# Substitutions in a minibinder against a C-methyltransferase domain-containing protein

The target is a bacterial C-methyltransferase domain-containing protein.

Target sequence: MNSFMESLRDVERKVDHLLKAQRIVIFGASSGGLQALEMLNNLNKSPSFFTDNDQGKWEKYVNGIRVVPPTELKVIDPDVIIIGSKVYEDEMMEQLSSYGLRDRAYSLDFLELLLMGKFLSRLFEKLR

Starting binder sequence: MSLKEDLKKLKKNREKLERKMEEAIKRYDSFMAAMKRYREENGDDDDDDVDELEESETSQFLVHYRALLQLFAKAEALIEILEERIKKQ

Folding the sequences together gives this model.
């Protein structure tokens, strides 16, 4: 029970932190990253940067947003990092852990569920 | 968006939630199978770190599954409401 309540409070803290976030980075500048961008836009949020392990993408722009090397993440000190890949999520989480940034990471699935919940709430209010 | 379009999106979301619930159960079952195998391979020693890991994973699964179930239940309720209102048109 204590571990369940702690886990529940952790999720609640993550939601609040995401909604208040100012400096957001999307990890992954490919199709999953574009999905993350769209979801953030639906939350009225804009990422400050993409980051990607592919050196060929560094200092290029994706939808007007600069792609930075992952080694810059410690200096950028983002509030939130969105993992822009379901396939590589575990490896990307481990990489962020090596930077001490895993606690700021959010999955695509987390964003999808948050948006789904907002849709359901808005529809419920519309039908009241 | 029309009530019929809202209903279509709700049913799609219900289907996604069902798949996510199935996936969450499968992942948890796989984790528990791995924990059982680890304990069998490493004897019958009580390891506080292993027990803490199992409790943490179980708690995270339960919170996640609860959230999925709550969203699923809300979607089900809205589908009933929308079907009723479309029927009255």
């Amino acid at each position: 029970m204590n571990s369940f309540m702690e886990s529940l409070r952790d999720v609640e803290r993550k939601v609040d932190h995401l909604l208040k976030a100012q400096r957001i980075v999307i990890f992954g500048a490919s199709s999953g990253g574009l999905q993350a961008l769209e979801m953030l836009n639906n939350l009225n949020k804009s990422p400050s940067f993409f980051t990607d392990n592919d050196q060929g993408k560094w200092e290029k722009y994706v939808n007007g947003i600069r792609v930075v090397p992952p080694t810059e993440l410690k200096v950028i000190d983002p509030d939130v990092i969105i993992i822009g890949s379901k396939v590589y999520e575990d490896e990307m989480m481990e990489q962020l852990s090596s930077y001490g940034l895993r606690d700021r990471a959010y999955s695509l699935d987390f964003l999808e569920l948050l948006l789904m919940g907002k849709f359901l709430s808005r529809l419920f209010e519309k039908l009241r | 968006m029309s009530l019929k379009e809202d209903l279509k999106k709700l049913k799609k979301n219900r289907e996604k939630l069902e798949r996510k619930m199935e996936e969450a159960i499968k992942r948890y079952d796989s984790f528990m199978a791995a924990m059982k195998r680890y304990r069998e391979e490493n004897g019958d020693d009580d390891d506080d770190d292993v027990d803490e890991l199992e409790e943490s994973e179980t708690s995270q699964f339960l919170v996640h599954y609860r959230a999925l179930l709550q969203l699923f239940a809300k979607a089900e309720a809205l589908i009933e409401i929308l079907e009723e209102r479309i029927k009255k048109q």

All structures here are computer models, and all effects on binding are predicted from them rather than measured.

## Variant 1: Asn13Lys, Val63Ile, Arg66Ala, Lys88Ala

In binder helix 1, Asn13 rests on target Met116. In helix 2, Val63 meets target Phe4, Ser7, Leu8 and Val11, Arg66 lies against Phe4, and Lys88 has no steady partner. Under these substitutions, predicted binding is worse, so the starting design remains the parent sequence.

Ile63 loses target Val11, and neither alanine makes a lasting contact. Lys13 moves to target Phe119 while binder Leu10 leaves it, suggesting that the longer side chain displaces a useful hydrophobic contact.

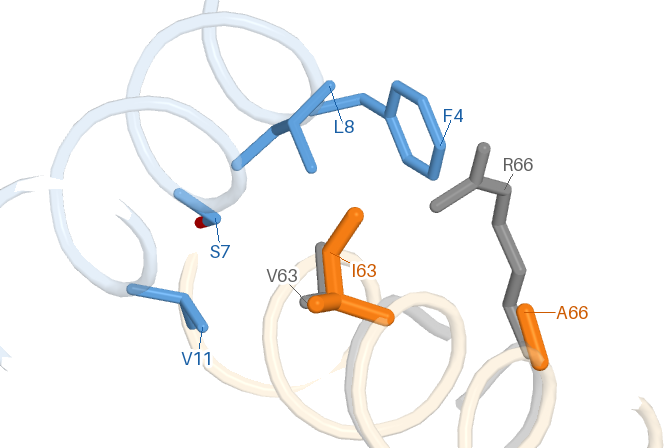
Val63Ile and Arg66Ala, with old side chains gray, new ones orange, and target Phe4, Ser7, Leu8 and Val11 blue. Here and below, any dashes link polar atoms that lie close in one sampled model; only those that persist from model to model count as bonds in the text.

## Variant 2: Lys9Trp, Leu17Tyr, Leu82Ile, Arg85Met

Binder Lys9 and Leu17 touch target Phe119 and Met116, respectively. Leu82 and Arg85, late in helix 2, meet target Leu127, and the arginine hydrogen-bonds to its backbone. In silico, these substitutions should lower affinity sharply, and they are dropped.

No reliable bound arrangement emerges. Aromatic crowding on helix 1 is one possible cause, and methionine's inability to donate the arginine's hydrogen bond is another.

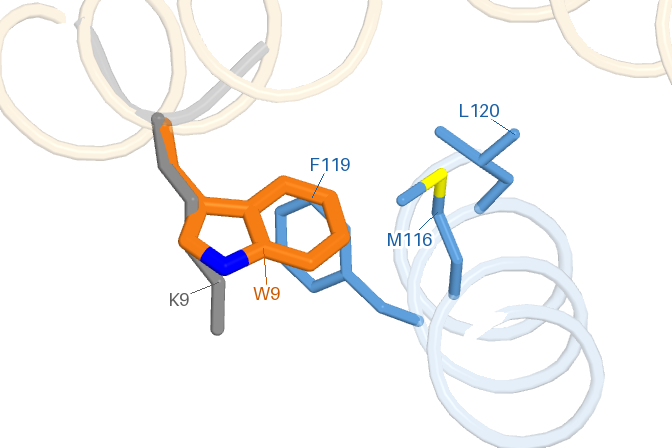
Lys9Trp laid onto the parent's pose, with target Met116, Phe119 and Leu120.

## Variant 3: Asp6Asn, Lys9Arg, Leu10Thr, Glu55Arg

Binder Asp6 touches target Leu123 and forms a salt bridge with Lys126. Binder Lys9 and Leu10 share target Phe119, Leu10 also reaches Leu123, and Glu55 meets target Ser3. With these substitutions in place, the target is predicted to be engaged about as well as by the parent sequence, which is retained.

Asn6 loses the salt bridge, Arg9 keeps its contact, and Thr10 and Arg55 only graze the target. A new hydrogen bond from binder Lys74 to target Ser121 may offset the losses.

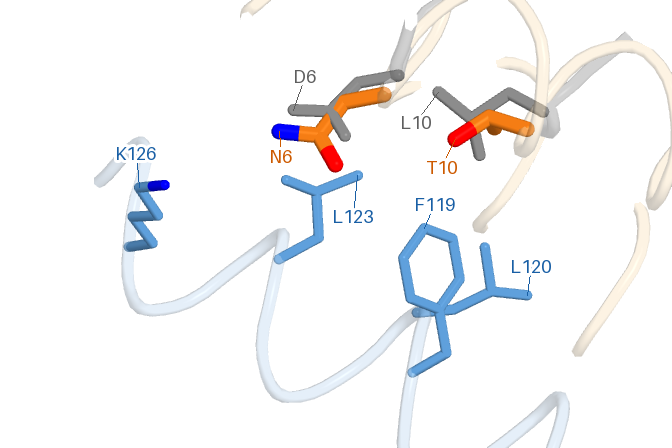
Asp6Asn and Leu10Thr beside target Phe119, Leu120, Leu123 and Lys126.

## Variant 4: Leu3Met, Lys20Gln, Leu62Gln, Leu71Ile

Binder Leu3 grazes target Leu127, while Lys20 forms salt bridges with target Asp109 and Glu112. Leu62 covers target Phe4, and Leu71 spans target Leu113 and Leu120. Predicted binding after these substitutions: greatly reduced, tentatively. The parent sequence stands.

Gln20 hydrogen-bonds to target Glu112 but cannot pair charges. Met3 and Gln62 have no stable partners, and Ile71 keeps only target Leu113. Weaker electrostatics and lost nonpolar contact probably both contribute.

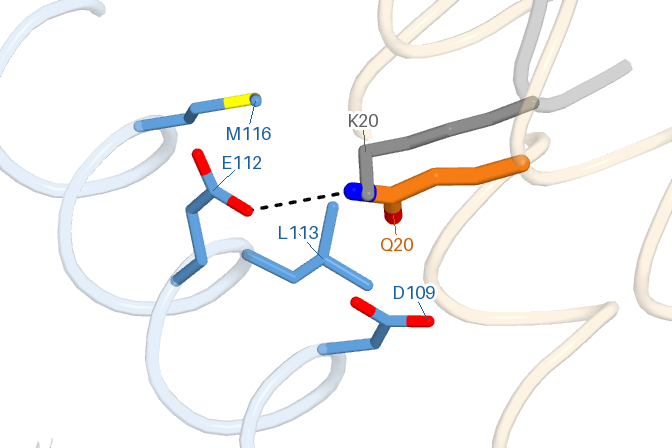
Lys20Gln with target Asp109, Glu112, Leu113 and Met116.

## Variant 5: Leu62Thr, Leu71Asp, Lys74Gln, Leu82Phe

These helix 2 residues all face hydrophobic target side chains: Leu62 meets Phe4, Leu71 meets Leu113 and Leu120, Lys74 meets Leu120, and Leu82 meets Leu127. Modelled binding after these substitutions deteriorates severely, and none is kept.

The binder cannot be placed with confidence. Asp71 is a plausible culprit, since burying a carboxylate among leucines is costly, but its effect is not isolated.

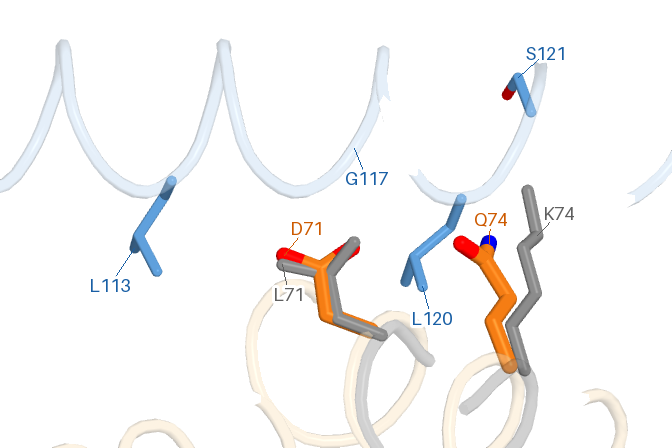
Lys74Gln and Leu71Asp laid onto the parent's pose, with target Leu113, Gly117, Leu120 and Ser121.

## Variant 6: Asn13Lys, Ser59His, Gln60Asn, Lys74Glu

Binder Ser59 touches target Ser3 and hydrogen-bonds to the Phe4 backbone, while Gln60 brushes target Ser7. Asn13 and Lys74 rest on target Met116 and Leu120, respectively. Under these substitutions, predicted binding is far worse, and the parent sequence stays.

His59 loses the hydrogen bond, Asn60 disengages, and Glu74 makes only glancing contact. Lys13 again takes target Phe119 as binder Leu10 loses it. Histidine may be too large to approach the backbone as serine does.

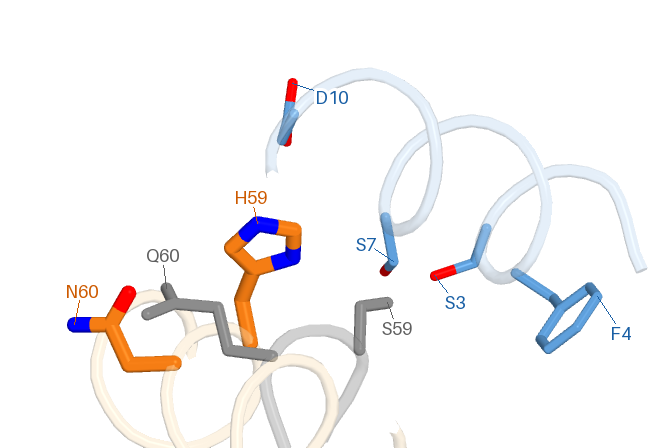
Ser59His and Gln60Asn near target Ser3, Phe4, Ser7 and Asp10.

## Variant 7: Leu10Ile, Leu17Phe, Glu55Leu, Leu71Gln

Binder Leu10 touches target Phe119 and Leu123, and Leu17 touches target Met116. On helix 2, Glu55 meets target Ser3, and Leu71 meets target Leu113 and Leu120. In silico, this set should lower affinity greatly, so it is discarded.

The model yields no trustworthy complex. A polar residue at position 71 and an aromatic one at 17 may each disrupt the fit against the target's hydrophobic surface.

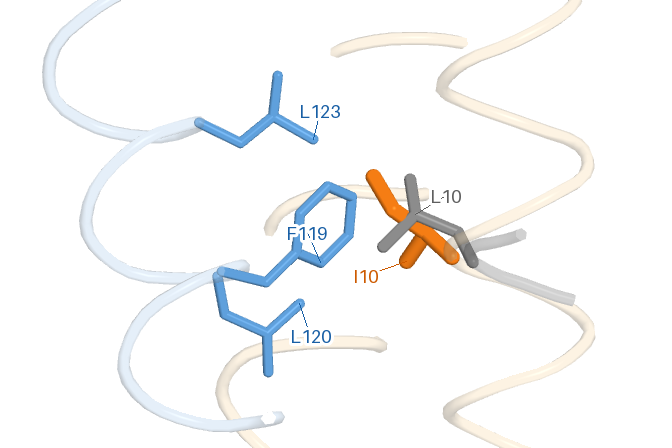
Leu10Ile with target Phe119, Leu120 and Leu123.

## Variant 8: Lys9Ile, Lys12Glu, Ser59Lys, Gln60Asn

Binder Lys9 lies on target Phe119, and Lys12 has no steady partner. Ser59 hydrogen-bonds to the target's Phe4 backbone, and Gln60 grazes target Ser7. With these substitutions in place, predicted engagement is far worse than for the parent sequence, which is kept.

Ile9 preserves its contact, while Glu12 and Asn60 stay clear. Lys59 loses the hydrogen bond, and binder Glu55 and Leu62 release target Ser3 and Phe4. Again, replacing the small serine seems to loosen this region, although Gln60Asn accompanies it both times.

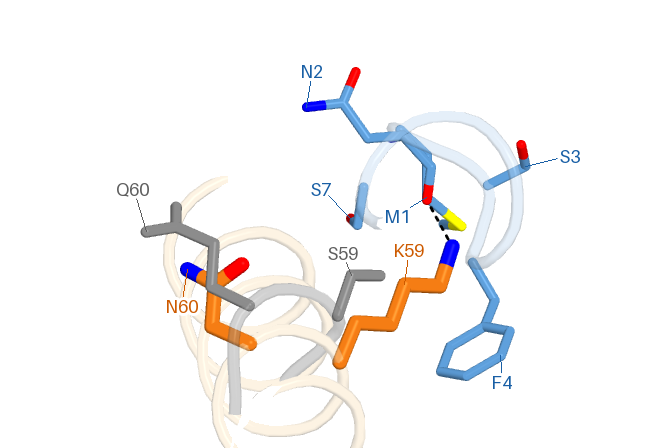
Ser59Lys and Gln60Asn beside target Met1, Asn2, Ser3, Phe4 and Ser7.

## Variant 9: Ser56Phe, Arg66Ala, Leu68Ile, Leu78Met

On helix 2, Ser56 has no stable contact, Arg66 touches target Phe4, and Leu68 touches target Leu113. Leu78 sits among target Leu120, Leu123 and Phe124. Predicted binding after these substitutions: improved, tentatively. This variant becomes the parent sequence.

Met78 meets target Leu123, Phe124 and Leu127, while binder Leu10 gains target Leu120. Ile68 keeps its partner, and neither Phe56 nor Ala66 makes steady contact. Flexible methionine may suit this hydrophobic patch, but no single substitution can be credited.

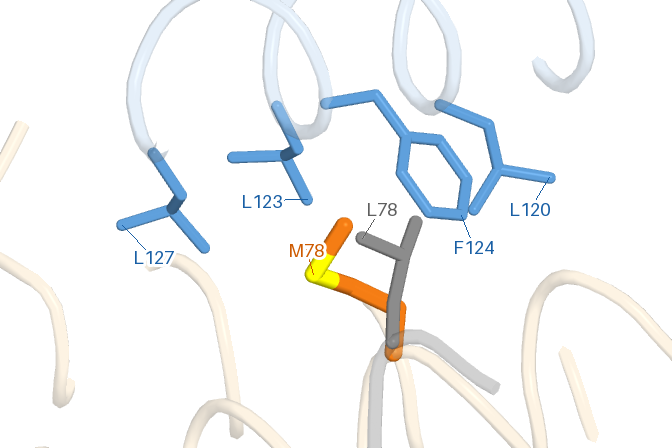
Leu78Met among target Leu120, Leu123, Phe124 and Leu127.

## Variant 10: Lys16Arg, Leu62Ile, Val63Leu, His64Trp

Binder Lys16 pairs with target Glu112 and touches Met116. Leu62 and Val63 share target Phe4, and His64 hydrogen-bonds to target Asp109. Computed binding after these substitutions deteriorates sharply, and they are rejected.

Ile62 and Leu63 preserve their contacts. Arg16 loses the salt bridge, and Trp64 lies against target Asp109, Phe110 and Leu113 without the hydrogen bond. The added bulk apparently fails to repay the lost polar interactions.

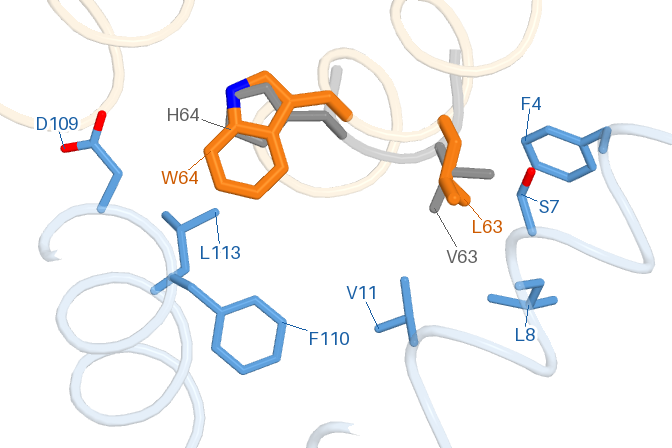
Val63Leu and His64Trp with target Phe4, Ser7, Leu8, Val11, Asp109, Phe110 and Leu113.

## Variant 11: Leu10Pro, Phe56Gln, Ala75Leu, Leu82Tyr

Binder Leu10 contacts target Phe119, Leu120 and Leu123. Ala75 grazes target Leu120, Leu82 meets target Leu127, and Phe56 has no steady partner. Under these substitutions, expected binding is far worse, leaving the parent sequence unchanged.

Leu75 and Tyr82 both make contact, but the binder shifts and its Met1 loses a backbone hydrogen bond to target Lys126. Proline probably distorts helix 1, and the larger residue at 75 may add to the displacement.

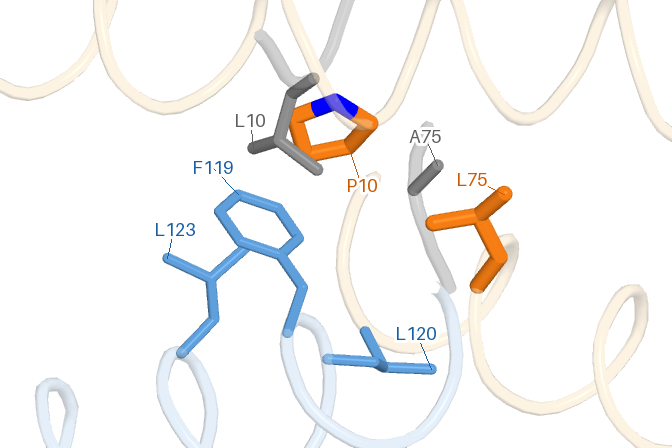
Leu10Pro and Ala75Leu near target Phe119, Leu120 and Leu123.

## Variant 12: Asp47Lys, Val63Ile, His64Ile, Lys74Arg

Binder Asp47 makes no lasting contact, and Val63 meets target Phe4, Ser7 and Leu8. His64 hydrogen-bonds to target Asp109, and Lys74 rests on target Leu120. In silico, these substitutions should raise affinity, and all enter the parent sequence.

Ile63 now faces target Asp10 and Lys14, and Ile64 meets target Phe110. Arg74 keeps target Leu120 and hydrogen-bonds to Ser121 and the Gly117 backbone, as its branched guanidinium group allows. Lys47 stays unengaged, but binder Glu23 and Glu52 gain salt bridges to target Lys86 and Arg102. The gain may come from this broader reseating.

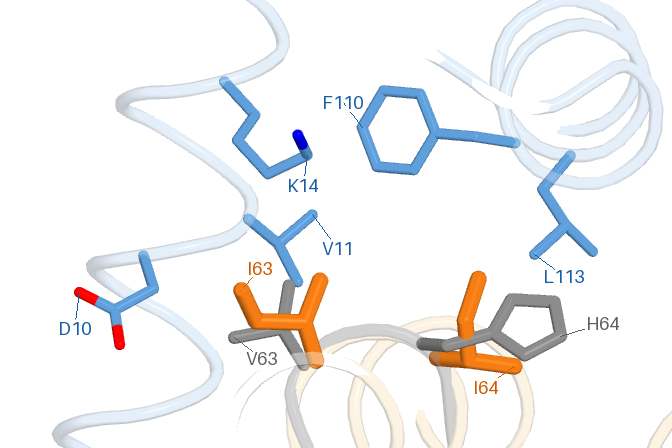
Val63Ile and His64Ile, with the old binder laid onto the new pose, beside target Asp10, Val11, Lys14, Phe110 and Leu113.

## Variant 13: Lys16Tyr, Leu17Ile, Glu52Asp, Ile63Leu

Binder Lys16 and Glu52 form salt bridges with target Glu112 and Arg102, respectively. Leu17 touches target Met116, and Ile63 touches target Asp10 and Lys14. With these substitutions in place, modelled engagement is far worse than for the parent sequence, which stands.

Tyr16, Ile17 and Leu63 all lie against the target, yet salt bridges disappear at binder positions 16, 20, 23 and 52. Tyrosine lacks the charge and aspartate may lack the reach, so lost charge pairing is a likely cause.

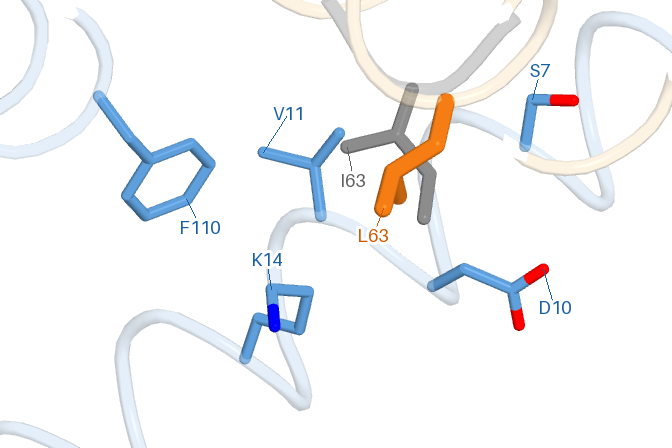
Ile63Leu with target Ser7, Asp10, Val11, Lys14 and Phe110.

## Variant 14: Phe56Leu, Leu62Ser, Ile63Lys, Gln70Leu

In the current parent, Phe56 rests on target Met93 and Arg102, and Leu62 grazes target Ser7. Ile63 meets target Asp10 and Lys14, and Gln70 meets target Leu8. Predicted binding after these substitutions: much reduced, tentatively. None is carried forward.

Ser62 and Leu70 keep the same partners, while Lys63 leaves target Lys14, perhaps through charge repulsion. Leu56 disengages and binder Glu52 loses its salt bridge, suggesting that the aromatic ring helps hold this edge together.

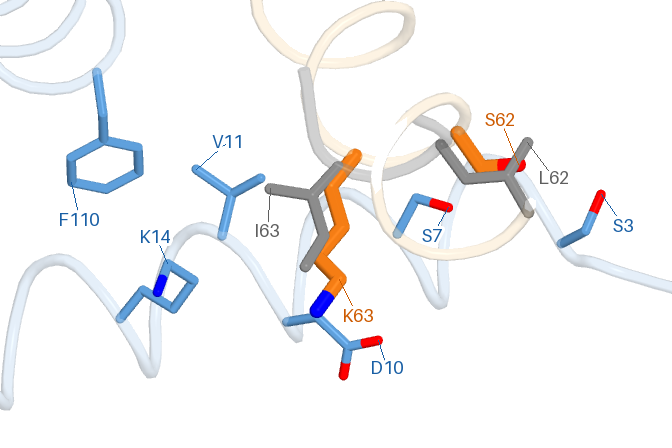
Ile63Lys and Leu62Ser near target Ser3, Ser7, Asp10, Val11, Lys14 and Phe110.

## Variant 15: Asn13Gln, Leu62Ala, Ala66Glu, Arg85Met

Binder Asn13 touches target Met116, Leu62 brushes target Ser7, and Ala66 nestles against target Phe4, Ser7 and Leu8. Arg85 hydrogen-bonds to the target's Leu127 backbone. Predicted binding after these substitutions deteriorates greatly, so the parent sequence is retained.

Ala62 and Glu66 keep the same neighbours, though Glu66 brings charge beside hydrophobic groups. Met85 lets go, and Gln13 moves to target Phe119 as binder Leu10 loses it. Each of these effects could contribute.

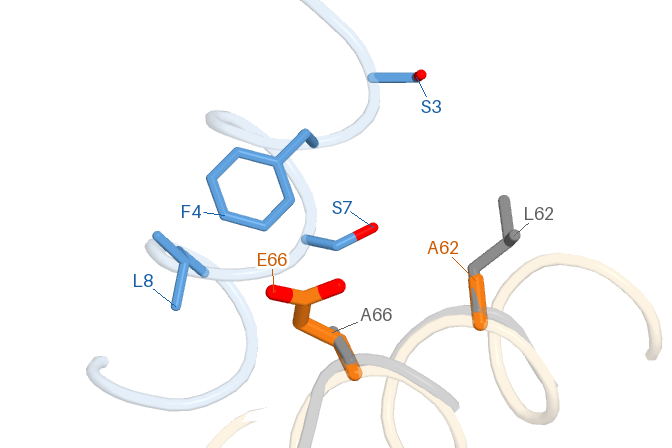
Ala66Glu and Leu62Ala with target Ser3, Phe4, Ser7 and Leu8.

## Variant 16: Gln60Ile, Ala66Arg, Leu69Ile, Arg74Lys

Binder Gln60 grazes target Lys14, Ala66 and Leu69 share target Phe4, and Arg74 hydrogen-bonds to target Gly117 and Ser121. Under these substitutions, computed binding is far worse, and they are dropped.

Ile60 and Ile69 lose contact, Arg66 touches only target Phe4, and Lys74 makes neither hydrogen bond. This arrangement seems to need a small residue at 66 and arginine's multiple donors at 74.

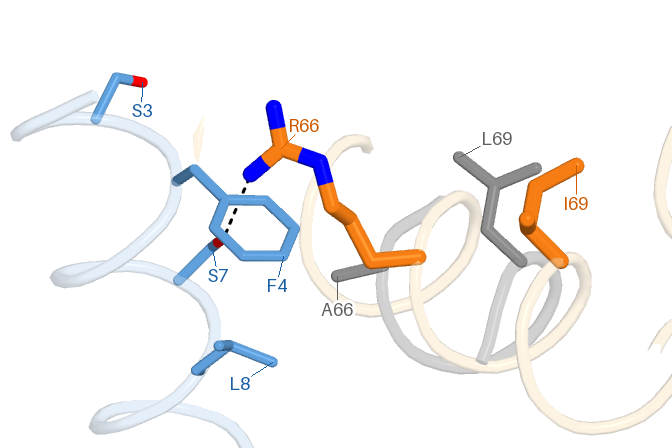
Ala66Arg and Leu69Ile beside target Ser3, Phe4, Ser7 and Leu8.

## What this target wants from a binder

The best predicted binder is variant 12, whose interface is modelled with confidence. It carries Asp47Lys, Ser56Phe, Val63Ile, His64Ile, Arg66Ala, Leu68Ile, Lys74Arg and Leu78Met.

Final sequence: MSLKEDLKKLKKNREKLERKMEEAIKRYDSFMAAMKRYREENGDDDKDDVDELEEFETSQFLIIYAAILQLFARAEAMIEILEERIKKQ

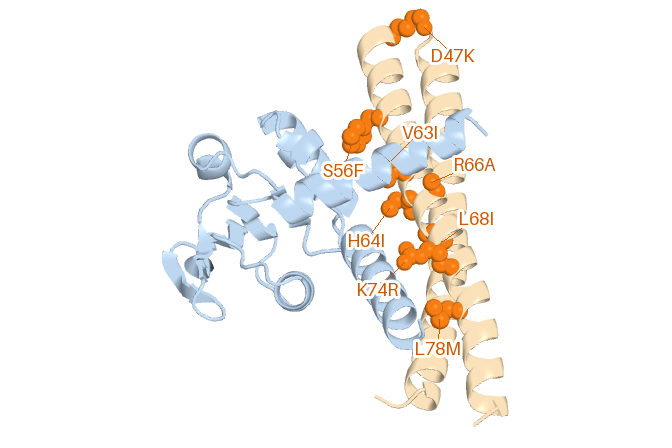
The final complex, with the target pale blue, the binder pale orange and side chains that differ from the start as orange spheres.

Because the substitutions come in groups, preferences at single positions are inferences. The predictions favor hydrophobic binder residues at 10, 17, 68, 71, 78 and 82, covering the target helix from Leu113 to Leu127. They also favor phenylalanine at 56, isoleucines at 63 and 64, and a small alanine at 66 against target Phe4, Ser7 and Leu8.

Around this core, they favor lysines at 16 and 20 facing the target's acidic Asp109 and Glu112 patch, glutamate at 52 reaching target Arg102, and arginines at 74 and 85 donating hydrogen bonds to the target backbone. They disfavor binders with polar residues at 71, aromatics at 17, longer side chains at 13, proline in helix 1, or added bulk at the expense of salt bridges.